Substitutions in a minibinder against a putative Arfiviricetes replicase

Target, a putative replicase protein from Arfiviricetes (possibly one domain of it): MGARQQRFGKMRWNQEGALQALQRTNDREIVVWYDQDGNMGKSWLCGHLYETGQAYYIPPYMTSIQSMIQTVASLVLQDRESGYPPRPLIVIDIPRSRKWSTELYTAIEAIKDGLIMDPRYGARPVNIHGTKVIVLTNTKPKLDKLSEDRWVLYDPLLYMMGH

Starting minibinder, 70 residues: MSELERALRKYPKDEVYGRVNRQISRLFFAGNYEKAAELVERYGKVAGVDAEIYKAAQEVILEEGRKAEQ

Backbone model:
Amino acid sequence: MGARQQRFGKMRWNQEGALQALQRTNDREIVVWYDQDGNMGKSWLCGHLYETGQAYYIPPYMTSIQSMIQTVASLVLQDRESGYPPRPLIVIDIPRSRKWSTELYTAIEAIKDGLIMDPRYGARPVNIHGTKVIVLTNTKPKLDKLSEDRWVLYDPLLYMMGH
Amino acid sequence: MSELERALRKYPKDEVYGRVNRQISRLFFAGNYEKAAELVERYGKVAGVDAEIYKAAQEVILEEGRKAEQ
Repeated sequence: MGARQQRFGKMRWNQEGALQALQRTNDREIVVWYDQDGNMGKSWLCGHLYETGQAYYIPPYMTSIQSMIQTVASLVLQDRESGYPPRPLIVIDIPRSRKWSTELYTAIEAIKDGLIMDPRYGARPVNIHGTKVIVLTNTKPKLDKLSEDRWVLYDPLLYMMGH
Repeated sequence: MSELERALRKYPKDEVYGRVNRQISRLFFAGNYEKAAELVERYGKVAGVDAEIYKAAQEVILEEGRKAEQ
């Protein structure tokens, strides 16, 4: 029932804005959808993109940096073995309880750079450079200046100013 | 005439906004909330955005600054 609505339902304006902001990023940039209230329909968008085959989804309970990278690489390899190209989008869902750390930034940036591997199965690397990456968070990243050119804020109200 | 005014005459609004939003993003993530909010207001006034909209957008940024003081 919920998955069917996510697959066939219509996007809201703020969800469409997030996707448009994501599509306009260059090959280094990562969109951060910072939502202080937590009720702007981010979960619905994650489900929609997953159900329509547009995105890989990294859920908030995946807390190990190694597991984040391994999971993306494994999903790409699974798609390749089934005759599919990698999905064009990656959604990373950061839980409210998780602190922003250098390690978390490094993992997200490694996924965006796209040369990643799953070392559990003979270290089979994949290259997904050019994949669009959006990070969903209720907490502001605190790490200052580590990669200033990569991080692009999305907020529906800021988006309305440009459109 | 400001550089922003020249850019808006020359380029589509969404392209100019994209460049401004990158600057807003850098200021916001660096914790320079007052400067980020000033940039939102400047863009809004020059681009002809309704004051209700750019003030609401400023509040998104300034609320984060108030949280940081706590």

The site centers on the target's W151–L153 strand and the helix running from L157 to G162. Binder helix 2 lies along the strand, while helices 3 and 4 gather around target M161. Toward the edges, the target offers polar and charged groups, including R24, E29, Y34, Q36 and K140. All structures here, and all gains or losses in binding, are computed rather than measured.

Substitutions are always in the binder, and each mutant is made from and compared with the baseline, the best design up to that point.

Mutant 1. Y43F removes the hydroxyl from a helix 3 tyrosine that rests against target M161. The change is predicted to be severely damaging, and no reliable binding pose emerges. The hydroxyl may matter to the binder's own structure, but the M161 contact does not explain so large a loss.

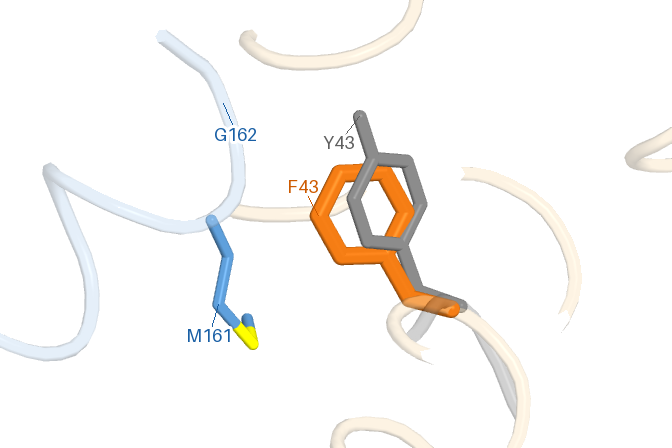
Y43F overlaid on the baseline pose near target M161 and G162, with the old side chain gray, the new one orange and target residues blue. The close-ups each come from a single predicted structure, whose polar contacts are dashed; the text goes by what most predictions agree on, which may be fewer bonds.

Mutant 2. A57Q lengthens a helix 4 residue that touches target L157, L158 and M161. It scores far below the baseline, with no dependable placement on the target. A snug hydrophobic spot that suits a methyl group probably cannot take a longer, polar amide.

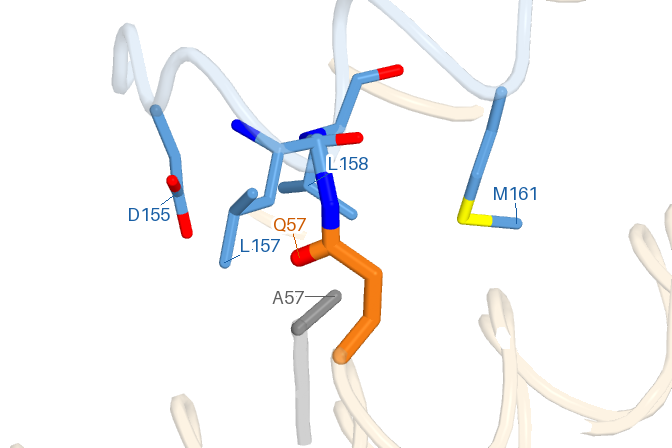
A57Q with target D155, L157, L158 and M161.

Mutant 3. V40I+I53L changes a helix 3 valine touching target M161 and a helix 4 isoleucine touching target M160. The pair comes out ahead in the prediction and becomes the baseline. Both contacts survive, while I40 adds target L158, L53 adds M161, and binder Y17 now also leans on L158. Fuller packing around the target helix is the likely benefit, though neither substitution can be credited alone.

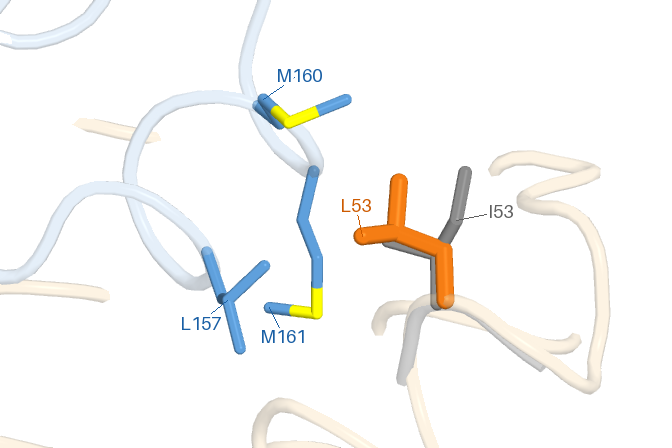
I53L with target L157, M160 and M161.

Mutant 4. Y17R replaces a helix 2 tyrosine that hydrogen-bonds to the target's L158 backbone and lies against L158, Y159 and G162. The mutant is predicted to bind much worse, and its pose is uncertain. Arginine can donate hydrogen bonds, but its flexible, charged chain is presumably a poor replacement for a ring on this largely nonpolar surface.

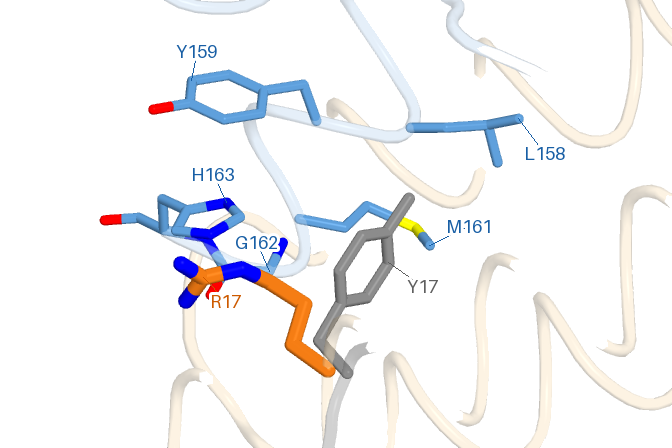
Y17R overlaid on the baseline pose, with target L158, Y159, M161, G162 and H163.

Mutant 5. F29S shrinks a helix 2 residue nestled among target V32, K140, P141, L143, W151 and L153, its backbone hydrogen-bonded to K140. The prediction puts it far behind, without a convincing complex. Serine probably leaves this hydrophobic pocket mostly empty.

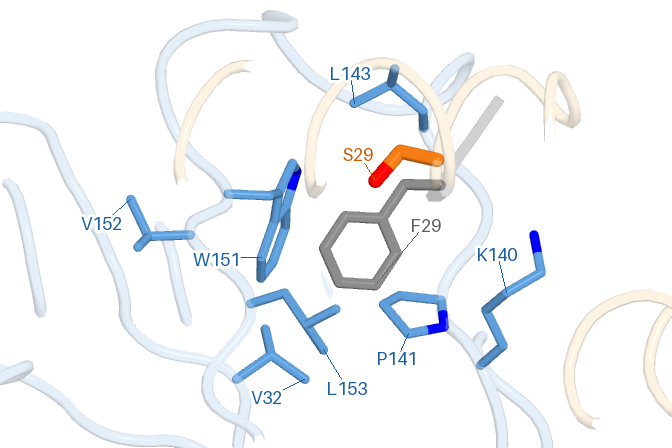
F29S overlaid on the baseline pose, with target V32, K140, P141, L143 and W151–L153.

Mutant 6. F28L+Y43D replaces two rings: F28 contacts target Y34, K140 and L153, and Y43 contacts target M161 and G162. The combination is predicted to be highly damaging and yields no trustworthy pose. Lost aromatic surface or a new charge beside methionine could be responsible, and the two effects cannot be separated.

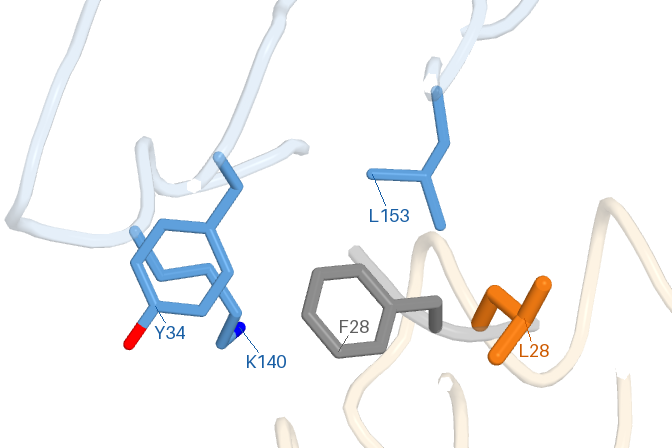
F28L overlaid on the baseline pose, with target Y34, K140 and L153.

Mutant 7. V49I adds a carbon to a loop residue touching target M161. It scores below the baseline. I49 still meets M161, and binder L53 and Y54 gain contact with target L157 and M161 respectively, so the contacts do not explain the loss. The extra bulk may strain the local packing.

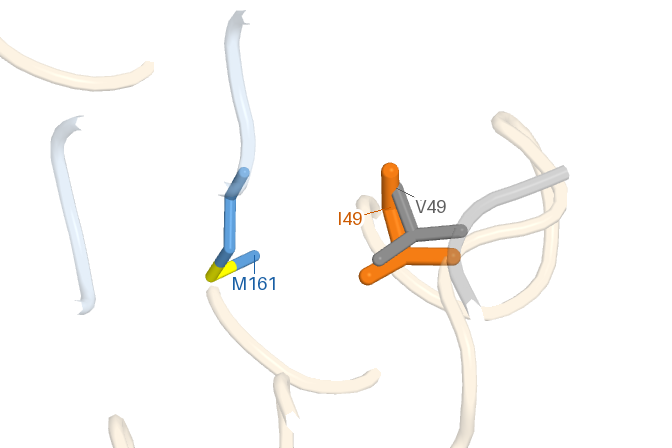
V49I beside target M161.

Mutant 8. K67E reverses the charge of a helix 4 residue that touches and hydrogen-bonds to target Q36. It is predicted to be tolerated, with no real gain, so the baseline keeps K67. E67 stays against Q36 without the hydrogen bond, binder E64 sits near the like charge of target D155, and binder Y33 loses its packing against target K140. The bond to Q36 is probably worth little, as is common for exposed polar contacts.

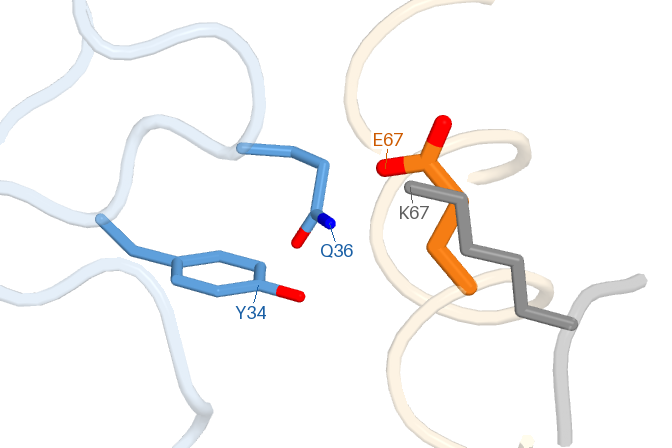
K67E with target Y34 and Q36.

Mutant 9. F28W enlarges the helix 2 ring that sits against target Y34, K140 and L153. The prediction is about level, and the substitution is not carried forward. W28 keeps those partners and adds a hydrogen bond from its backbone to K140. Binder Y54 and V60 pick up target M161 and L157, and binder K67 forms a salt bridge with target D37, while Y33 loses its packing on K140. There seems to be room for a larger ring, but no net reward.

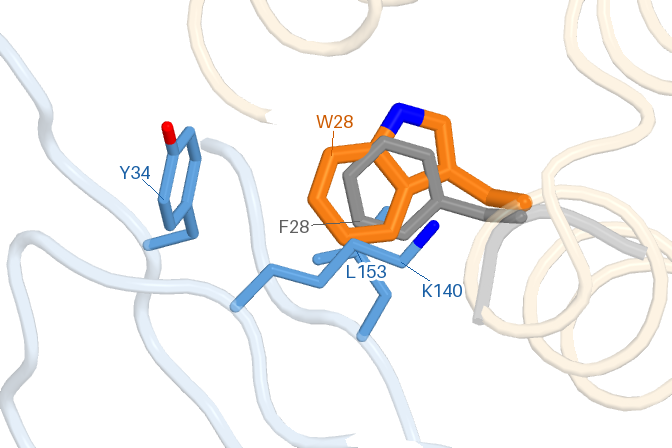
F28W with target Y34, K140 and L153.

Mutant 10. L53Y puts an aromatic residue where leucine contacts target M160 and M161. This one falls far behind in the prediction. Y53 makes no lasting contact with the target, and although binder Y54 reaches M161, binder Y33 no longer rests against target K140. Since isoleucine and leucine both engage the target here, the rigid phenol is probably the wrong shape.

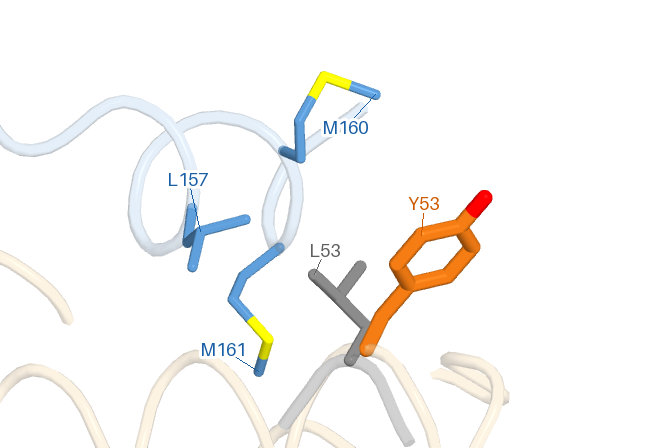
L53Y with target L157, M160 and M161.

Mutant 11. G18D adds an acidic side chain at a helix 2 position with no consistent target contact. It is predicted to be advantageous and joins the baseline. D18 lies against target R24 and forms a salt bridge with it. Elsewhere, binder R22 and L53 gain target V152 and L157, binder F29 makes a backbone-to-backbone hydrogen bond with target L143, and K67 loses its packing against target Q36. The charge pair is the likely benefit, and replacing glycine may also steady the helix.

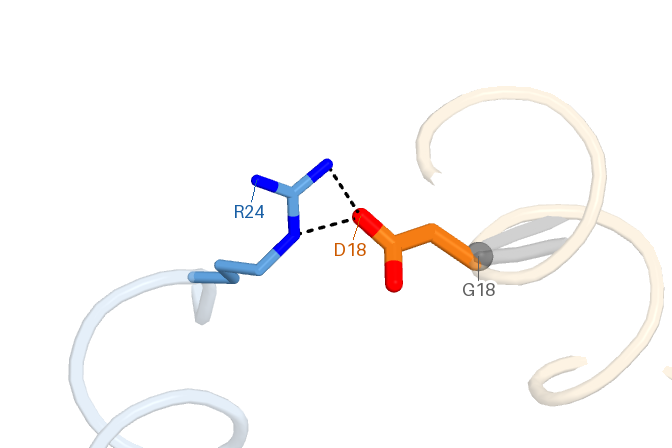
G18D beside target R24.

Mutant 12. F28Y+A57Q adds a hydroxyl to the ring touching target Y34, K140 and L153, and enlarges the alanine touching target L157, L158 and M161. It scores far below the baseline and gives no reliable pose. A57Q did the same by itself in mutant 2, so it could account for the loss, leaving the effect of F28Y unknown.

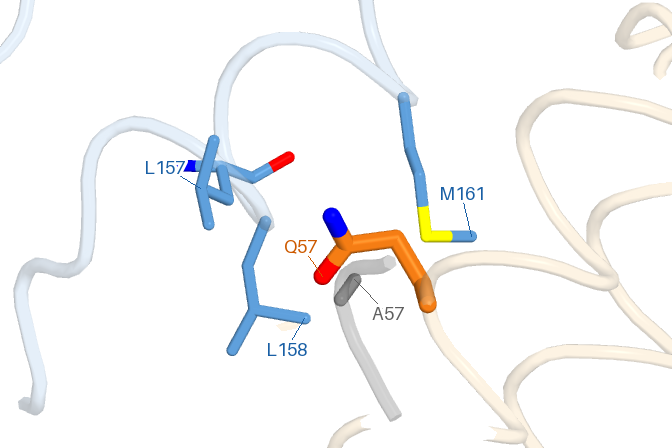
A57Q with target L157, L158 and M161.

Mutant 13. N21Q extends by one methylene a helix 2 amide that hydrogen-bonds to the target's L153 backbone. The mutant is predicted to bind better and becomes the baseline. Q21 preserves that bond and also reaches target L158, although binder R22 loses its packing on target E29 and binder F29 its backbone bond to target L143. The longer chain apparently adds nonpolar contact while still satisfying the strand's backbone.

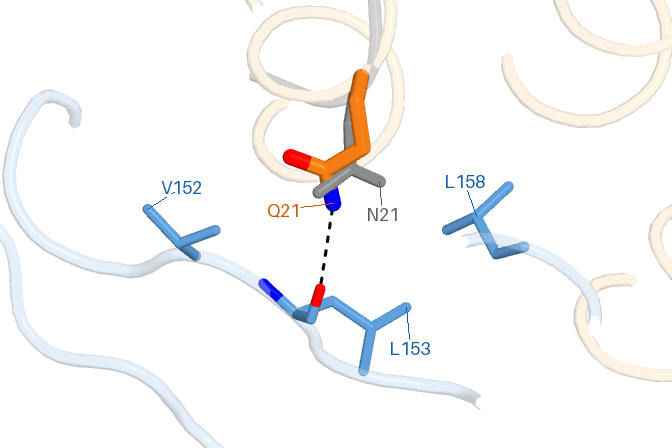
N21Q with target V152, L153 and L158.

Mutant 14. S25V+V49W alters a helix 2 serine that touches target V152 and hydrogen-bonds to the L153 backbone, along with the loop valine on target M161. Predicted binding is much worse, and the binder cannot be placed with confidence. Valine has no hydroxyl to offer the strand, and tryptophan may crowd a position where even isoleucine was unfavorable. Either or both could be at fault.

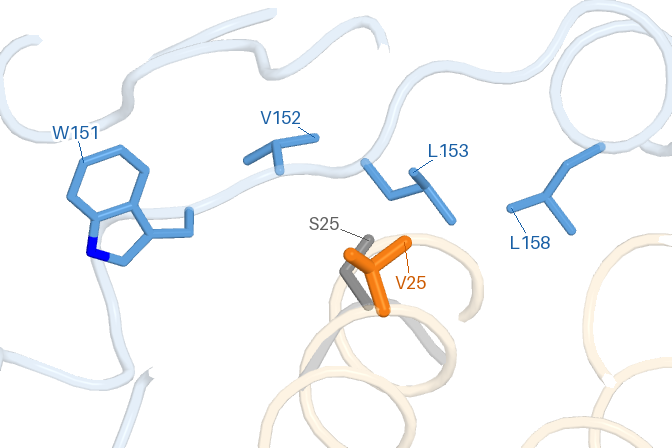
S25V overlaid on the baseline pose, with target W151, V152, L153 and L158.

Mutant 15. R22S+A56W changes helices 2 and 4. Binder R22 forms a salt bridge with target E29, hydrogen-bonds to the target's R24 backbone and touches V152, whereas A56 only grazes target L157. The pair is predicted to be strongly damaging. S22 scarcely reaches E29. W56 settles on L157 and binder A68 meets target K140, but binder Y43 and A57 lose target M161, and V60 loses target D155. The missing arginine is a plausible cause, as is displacement by the tryptophan.

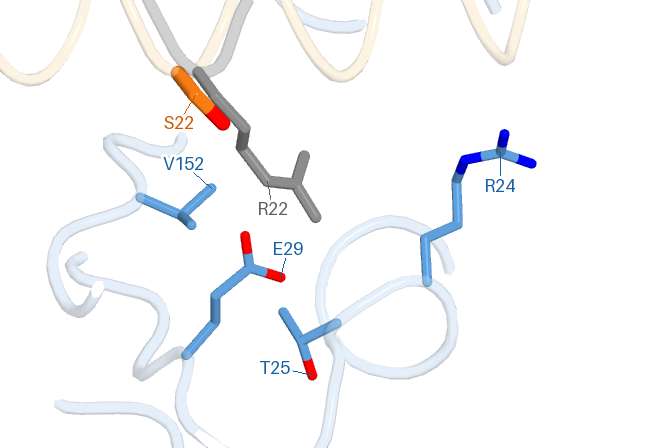
R22S with target R24, T25, E29 and V152.

Mutant 16. D18G restores glycine where aspartate now pairs with target R24 and hydrogen-bonds to target H163. The reversion comes out behind in the prediction, so D18 stays. G18 holds neither partner, and binder Y17, Q21 and Y43 lose target H163, L158 and M161 respectively, though A68 gains target K140. Together with mutant 11, this suggests that the aspartate helps seat its neighbors as well as supplying a charge.

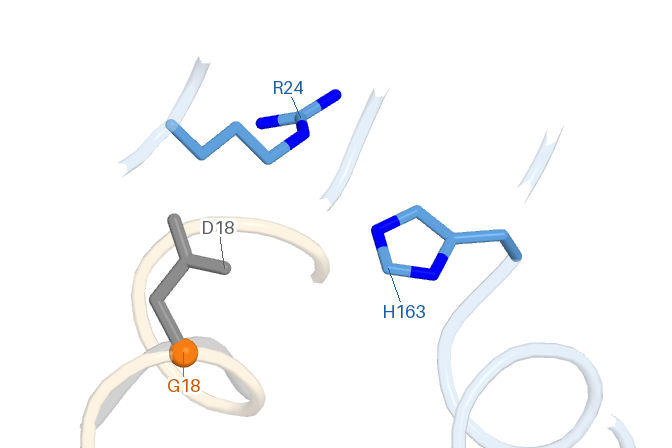
D18G with target R24 and H163.

Mutant 17. F29M puts a flexible thioether in place of the ring held among target V32, P141, L143, W151 and L153. It scores about even with the baseline, which keeps F29. M29 retains its backbone hydrogen bond to target K140 and all those pocket contacts except W151. Binder K67 gains a salt bridge to target D37 and A68 touches K140, while binder Y43 and V60 lose target M161 and D155, and E64 loses its hydrogen bond to target Y34. Set beside F29S, this suggests that the pocket needs hydrophobic bulk more than aromaticity.

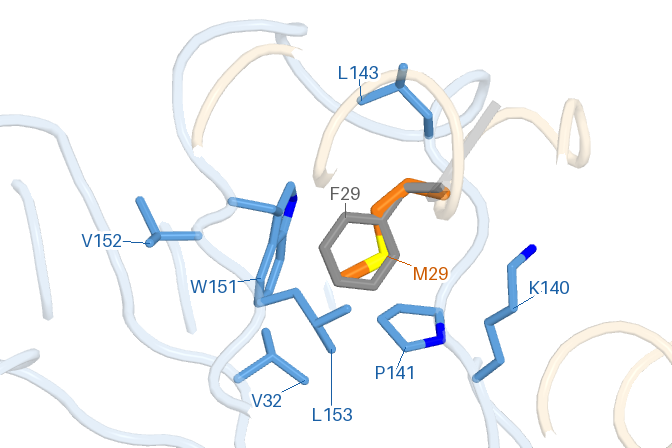
F29M with target V32, K140, P141, L143 and W151–L153.

The best design overall is mutant 13, which carries G18D+N21Q+V40I+I53L. It is predicted to bind far better than the starting design, and its interface is modelled with confidence.

Final sequence: MSELERALRKYPKDEVYDRVQRQISRLFFAGNYEKAAELIERYGKVAGVDAELYKAAQEVILEEGRKAEQ

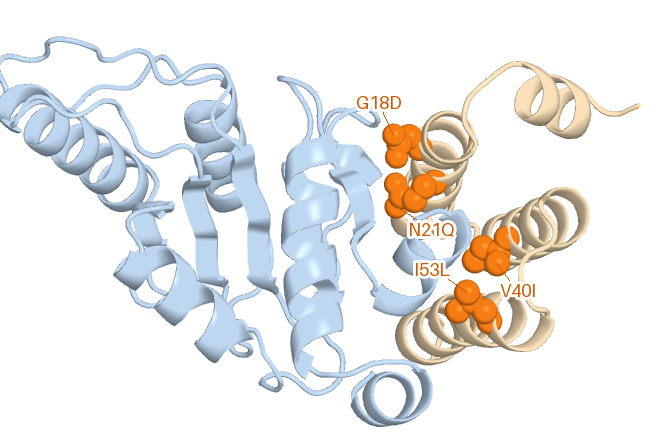
The whole final complex, with the target pale blue, the binder pale orange and the side chains that differ from the start as orange spheres.

The predictions favor a binder that covers two hydrophobic areas. The target pocket around V32, P141 and L153 calls for a large nonpolar residue at binder position 29, either phenylalanine or methionine, with phenylalanine or tryptophan beside it at 28. The target helix around L158 and M161 prefers a close fit from the binder: tyrosines at 17 and 43, I40 and L53 together, valine at 49 and a small alanine at 57.

Binder helix 2 supplies most of the polar contacts. The favored arrangement has Q21 and S25 hydrogen-bonding to the target's L153 backbone, D18 facing target R24, and R22 facing target E29. The case for D18 and Q21 is the firmer one, because S25 and R22 were changed only in double mutants. Binder position 67 accepts either charge.

The predictions argue against a small polar residue at binder position 29, arginine at 17, loss of the hydroxyl at 43, and bulkier residues at 49, 53 or 57. Added contacts do not guarantee better predicted binding. What this target appears to reward is a modest change that keeps the main interactions while reaching a nearby hydrophobic surface or an opposite charge.